Side-chain swaps in an antibody Fv against WhiB

An isoleucine on a helix, about a turn from a pair of acidic residues, is the landmark of this site on the transcriptional regulator WhiB. A short threonine-glycine loop and a second helix bearing arginines complete the surface.

Target sequence: MLDSWRARAACQNVDPDLFFPVGTGAPALIQADEAKEICRGCPVREECLRWAMDDSRQVTGVWGGLREDERRALKRRDRRRADRAN

Starting Fv: VH: QVQLVQSGAEVKKPGASVKVSCKGSGYTFSDSYMHWVRQAPGQRLEWIGEIFPSDRATYYNQKFKGRVTLTVDISASTAYMELSSLRSEDTAVYYCARLNTGIEFSYFFDVWGQGTLVTVSS VL: DVVMTQSPLSLPVTPGEPASISCRSSQSVTFSGGNSYLNWYLQKPGQSPQLLIYGASNRASGVPDRFSGSGSGTDFTLKISRVEAEDVGVYYCMQTLQHPYTFGQGTKVEIK

All structures here are predicted, and every binding outcome is computed from them rather than measured. HC and LC mark the antibody's heavy and light chains, and residues without either label belong to WhiB. Numbering is sequential along each chain.

At the start, HC Tyr107 and LC Tyr37 rest against the landmark Ile30 and hydrogen-bond to Asp33, while HC Tyr33 covers the Thr24-Gly25 loop. Each mutant is compared with the parent sequence, meaning the best design up to that point.

HC serine 30 to threonine, together with HC phenylalanine 108 to isoleucine, is predicted to bind more weakly. Neither original residue keeps a contact with WhiB, and the mutant cannot be placed reliably. The effect may be indirect, through loop shape, and cannot be assigned to either swap.

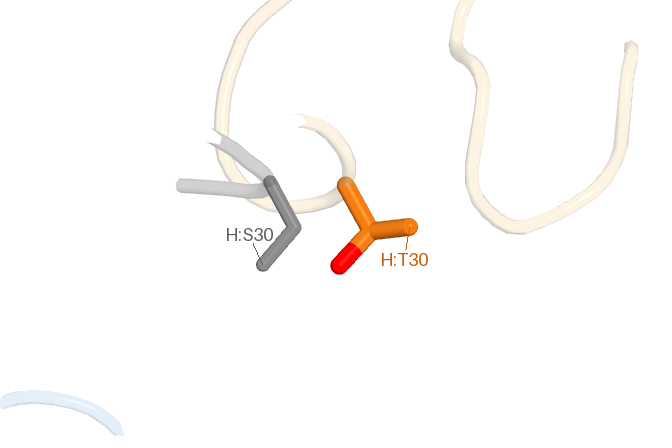
HC serine 30 to threonine, with the old side chain gray and the new one orange; target residues, blue in the close-ups, are too distant to appear here. These views use one predicted model apiece and draw its polar contacts as dashes; the text follows the consensus of the predictions, so the two can differ.

HC alanine 57 to lysine leaves predicted affinity about the same. Both side chains only graze Thr24, so the added charge seems to find no partner.

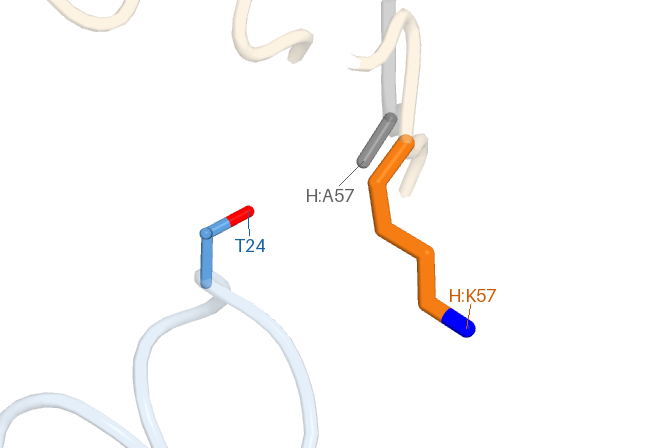
HC alanine 57 to lysine, beside Thr24.

HC tyrosine 59 to leucine with LC tyrosine 37 to phenylalanine comes out behind in the prediction. In the parent sequence, HC Tyr59 lies against the loop and hydrogen-bonds to the Thr24 backbone, while LC Tyr37 bonds to Asp33. Both swaps remove a hydroxyl, a plausible cost, but the mutant's placement is uncertain and their effects cannot be separated.

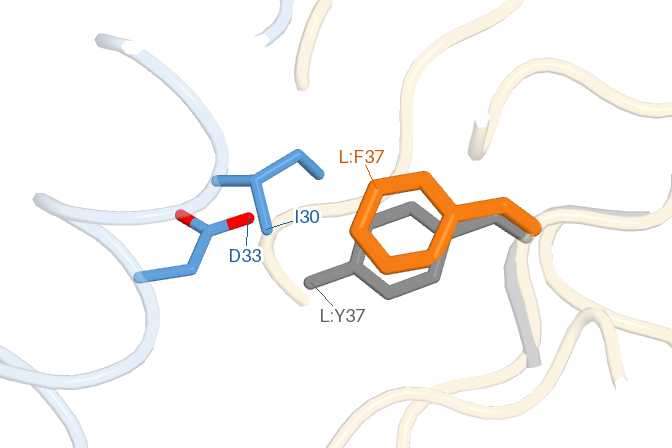
LC tyrosine 37 to phenylalanine, overlaid on the parent pose with Ile30 and Asp33.

LC phenylalanine 31 to isoleucine is computed to be neutral. The ring's contact with Ile30 gives way to one with Asp33, suggesting that this position does not need an aromatic residue.

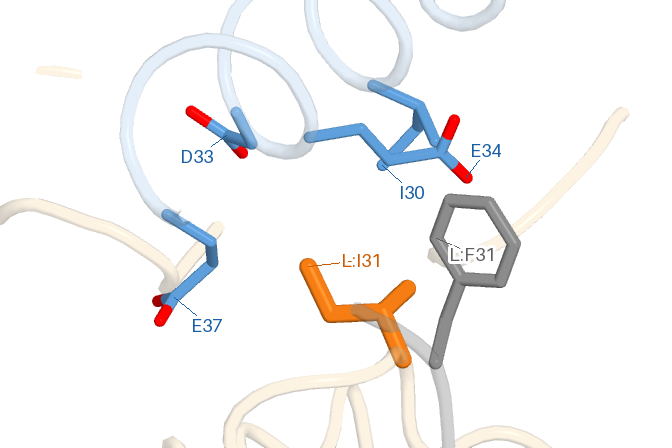
LC phenylalanine 31 to isoleucine, with Ile30, Asp33, Glu34 and Glu37.

HC serine 54 to aspartate with LC phenylalanine 31 to lysine is predicted to bind more tightly. Where the serine has no lasting contact, HC Asp54 forms salt bridges with Arg72 and Arg76. LC Lys31 still leans on Ile30 and adds a salt bridge to Glu34. Complementary charges probably explain the gain, though each swap's share is unknown. Both enter the parent sequence.

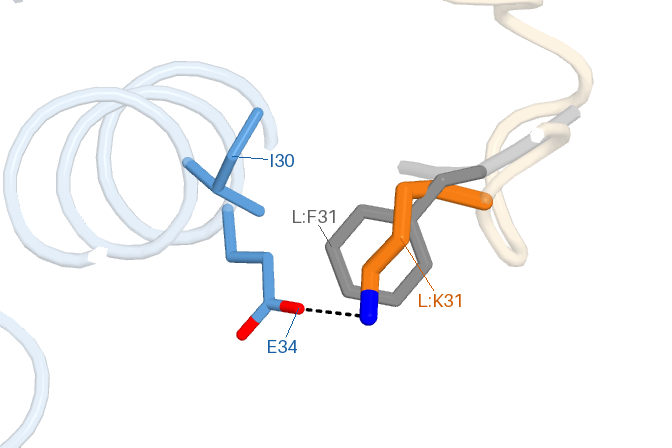
LC phenylalanine 31 to lysine, with Ile30 and Glu34.

HC serine 30 to isoleucine is expected to enhance affinity. Serine only brushes Arg76, whereas isoleucine settles against it, perhaps using the nonpolar stem of the arginine. HC Tyr33 and HC Phe52 also gain contacts with Thr24. The swap is carried forward.

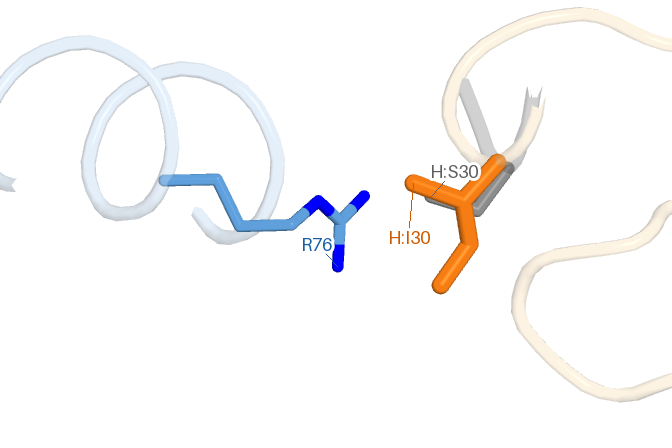
HC serine 30 to isoleucine, beside Arg76.

HC phenylalanine 52 to aspartate is computed to be strongly unfavorable. The ring lies against Thr24 and Asp69, while aspartate holds no contact, and HC Tyr33 also lets go of Thr24. Loss of the broad packing surface is the likely cause.

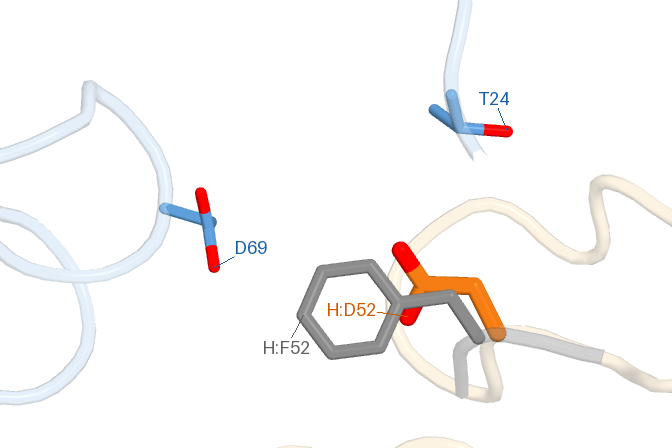
HC phenylalanine 52 to aspartate, with Thr24 and Asp69.

HC aspartate 31 to leucine comes out far behind in the prediction. The aspartate touches Ala73 and forms a salt bridge with Arg76, which leucine cannot do. The mutant has no dependable pose, so the importance of that charge pair remains an inference.

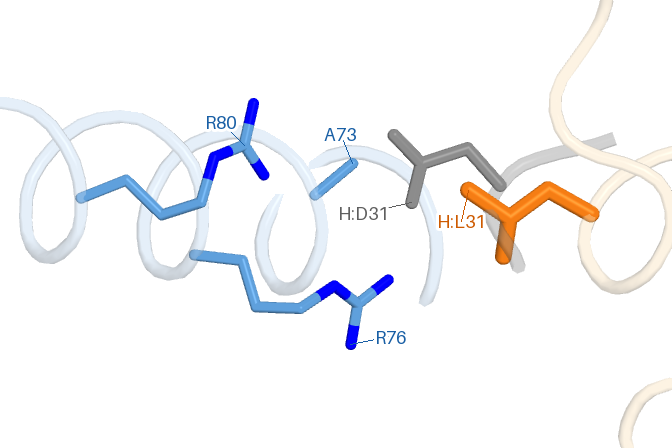
HC aspartate 31 to leucine, with Ala73, Arg76 and Arg80.

With HC tyrosine 33 to alanine and HC threonine 101 to glutamine, the Fv is predicted to bind much more weakly. Alanine gives up the tyrosine's contacts with Thr24 and Leu29, including a bond to the Thr24 backbone. Glutamine loses the threonine's hydrogen bond to Arg67 and merely skims Arg67, Asp69 and Glu70. Either loss could matter.

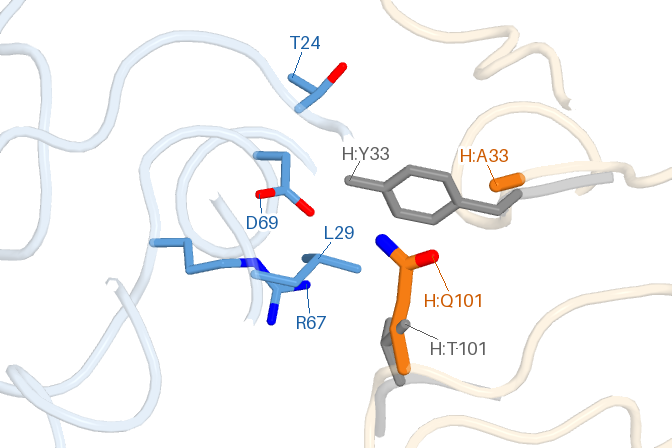
HC tyrosine 33 to alanine and HC threonine 101 to glutamine, with Thr24, Leu29, Arg67 and Asp69.

HC aspartate 54 to phenylalanine is expected to reduce affinity. The ring rests on Arg72, but the salt bridges to Arg72 and Arg76 disappear, as does the contact of HC Ile30 with Arg76. Negative charge appears to suit this basic patch better than bulk at this position.

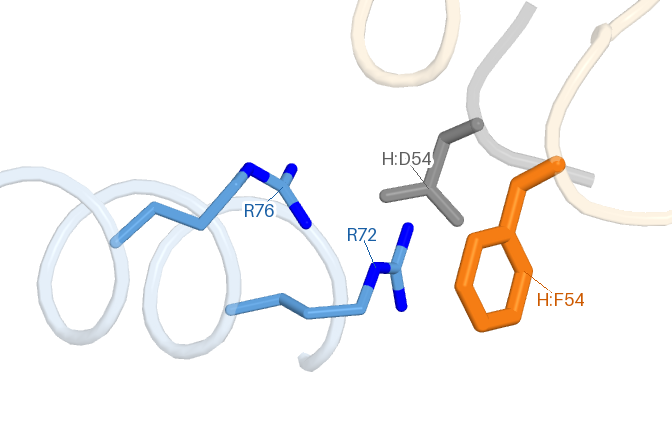
HC aspartate 54 to phenylalanine, with Arg72 and Arg76.

HC glutamate 104 to aspartate comes out level in the prediction. Glutamate hardly reaches Lys36 and Gly65. Aspartate forms a salt bridge with Lys36 but sits close to Asp33 and Glu70, so attraction and repulsion may cancel. The parent sequence stays as it is.

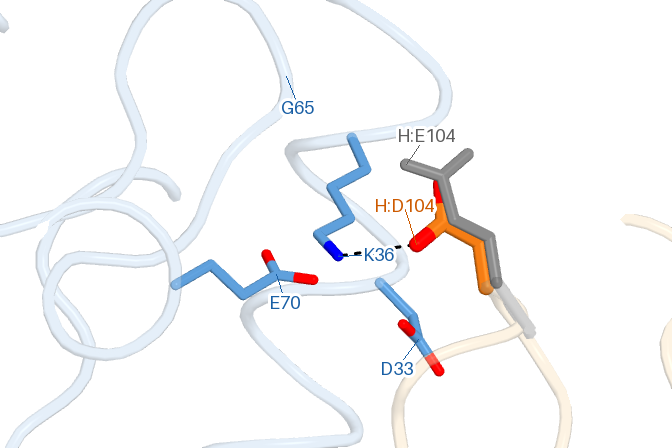
HC glutamate 104 to aspartate, with Asp33, Lys36, Gly65 and Glu70.

HC phenylalanine 52 to asparagine is expected to reduce affinity sharply. Asparagine loses Asp69 and only grazes Thr24. Since a neutral residue suffers here as aspartate does, the missing ring is a better explanation than charge repulsion.

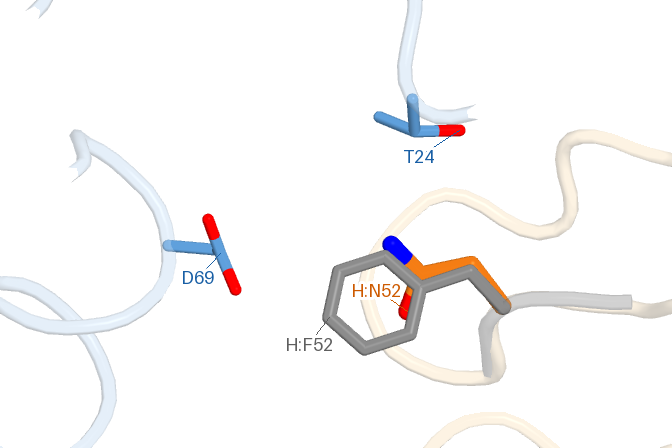
HC phenylalanine 52 to asparagine, with Thr24 and Asp69.

Pairing LC tyrosine 37 to leucine with LC histidine 99 to lysine is computed to be highly unfavorable. In the parent sequence, the tyrosine engages Ile30 and Asp33, while the histidine lies along Gly25 and Ala26 and bonds to the Ala26 backbone. No trustworthy pose emerges for the mutant, and neither swap can be singled out.

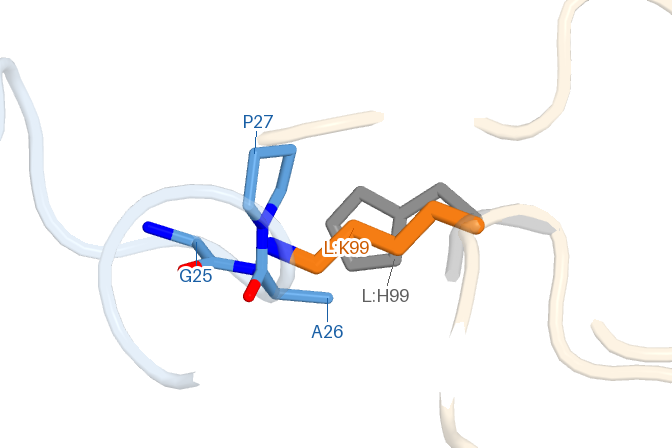
LC histidine 99 to lysine, overlaid on the parent pose with Gly25, Ala26 and Pro27.

HC glutamate 104 to proline comes out ahead in the prediction. Faint contacts with Lys36 and Gly65 become a faint one with Asp33, and the pose shifts. HC Tyr33 and HC Glu50 now hydrogen-bond to the Gly25 backbone, while HC Phe52 leaves Thr24. Proline may help by stiffening CDR-H3 or by removing a charge near acidic target residues. It joins the parent sequence.

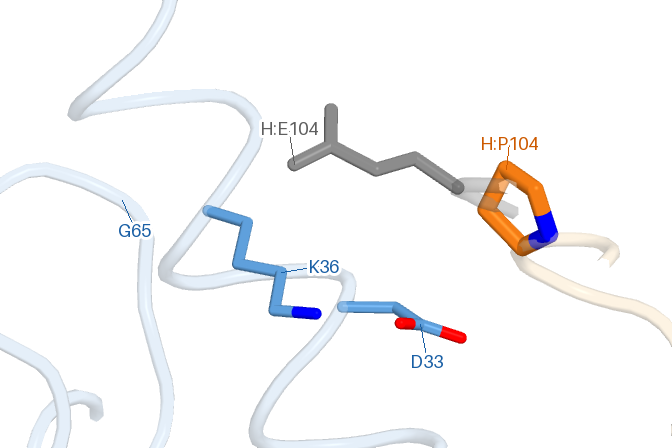
HC glutamate 104 to proline, with Asp33, Lys36 and Gly65.

LC histidine 99 to tyrosine is predicted to bind far more weakly. In the shifted pose histidine rests on Pro27, whereas tyrosine spans Gly25, Ala26 and Pro27 and bonds to the Ala26 backbone. These added contacts do not explain the loss.

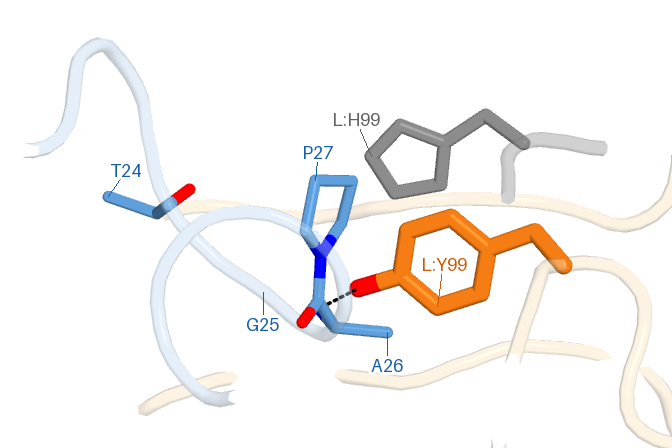
LC histidine 99 to tyrosine, with Thr24, Gly25, Ala26 and Pro27.

LC histidine 99 to valine falls far behind in the prediction. Valine loses Pro27 and scarcely reaches Ala26, and the bond from HC Tyr33 to Gly25 disappears. With both larger and smaller residues disfavored, histidine's particular shape or polarity may be what counts.

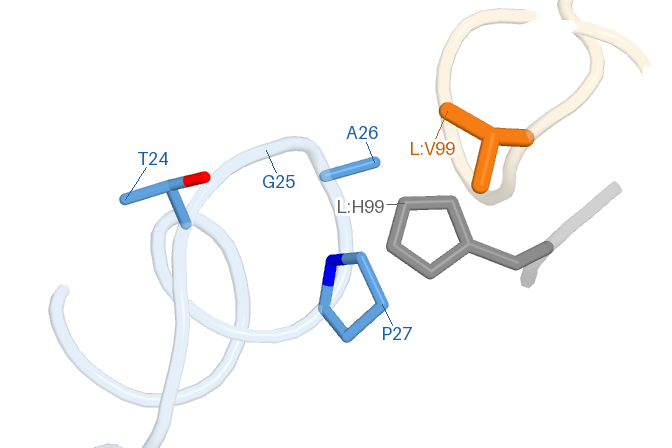
LC histidine 99 to valine, with Thr24, Gly25, Ala26 and Pro27.

HC alanine 57 to threonine leaves expected affinity essentially unchanged. Threonine makes fuller contact with Thr24 than alanine does, but without evident benefit, and the swap is not kept.

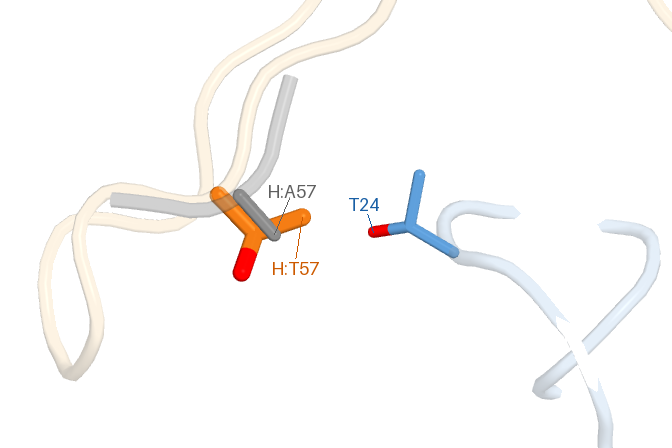
HC alanine 57 to threonine, beside Thr24.

The best design overall carries HC Ile30, HC Asp54, HC Pro104 and LC Lys31. It is predicted to bind far more tightly than the start, with a confidently modelled interface.

Final Fv: VH: QVQLVQSGAEVKKPGASVKVSCKGSGYTFIDSYMHWVRQAPGQRLEWIGEIFPDDRATYYNQKFKGRVTLTVDISASTAYMELSSLRSEDTAVYYCARLNTGIPFSYFFDVWGQGTLVTVSS VL: DVVMTQSPLSLPVTPGEPASISCRSSQSVTKSGGNSYLNWYLQKPGQSPQLLIYGASNRASGVPDRFSGSGSGTDFTLKISRVEAEDVGVYYCMQTLQHPYTFGQGTKVEIK

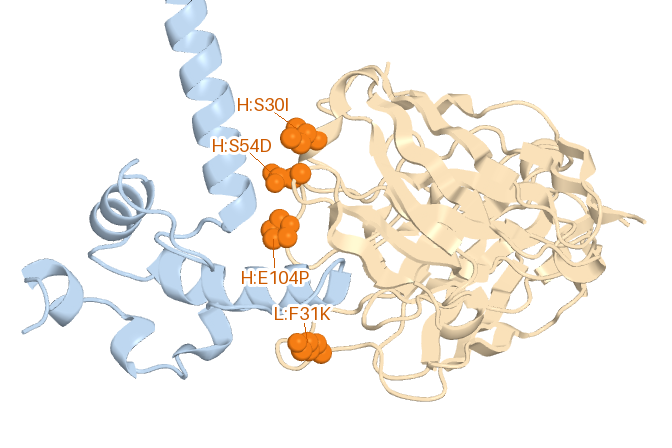
The final complex, with WhiB pale blue, the Fv pale orange and side chains that differ from the start as orange spheres.

The predictions favor an aromatic center flanked by complementary charges. HC Phe105, HC Tyr107 and LC Tyr37 cover the helix around the target's Ile30 and Asp33. HC Tyr33, HC Glu50, LC His99 and LC Tyr101 hold the stretch from Thr24 to Pro27, and HC Phe52 lies against Asp69. Arg72 and Arg76 are best met by aspartates at HC 31 and HC 54, with isoleucine alongside at HC 30. Lysine at LC 31 complements Glu34, although it is never tested alone, and proline is preferred to an acid at HC 104.

HC 57 tolerates both lysine and threonine without predicted gain. The swaps to avoid, on these predictions, are small polar residues at HC 52, hydrophobic replacements for the aspartates facing the arginines, and tyrosine or valine at LC 99. The interface tyrosines also seem worth keeping, though that evidence comes only from paired swaps.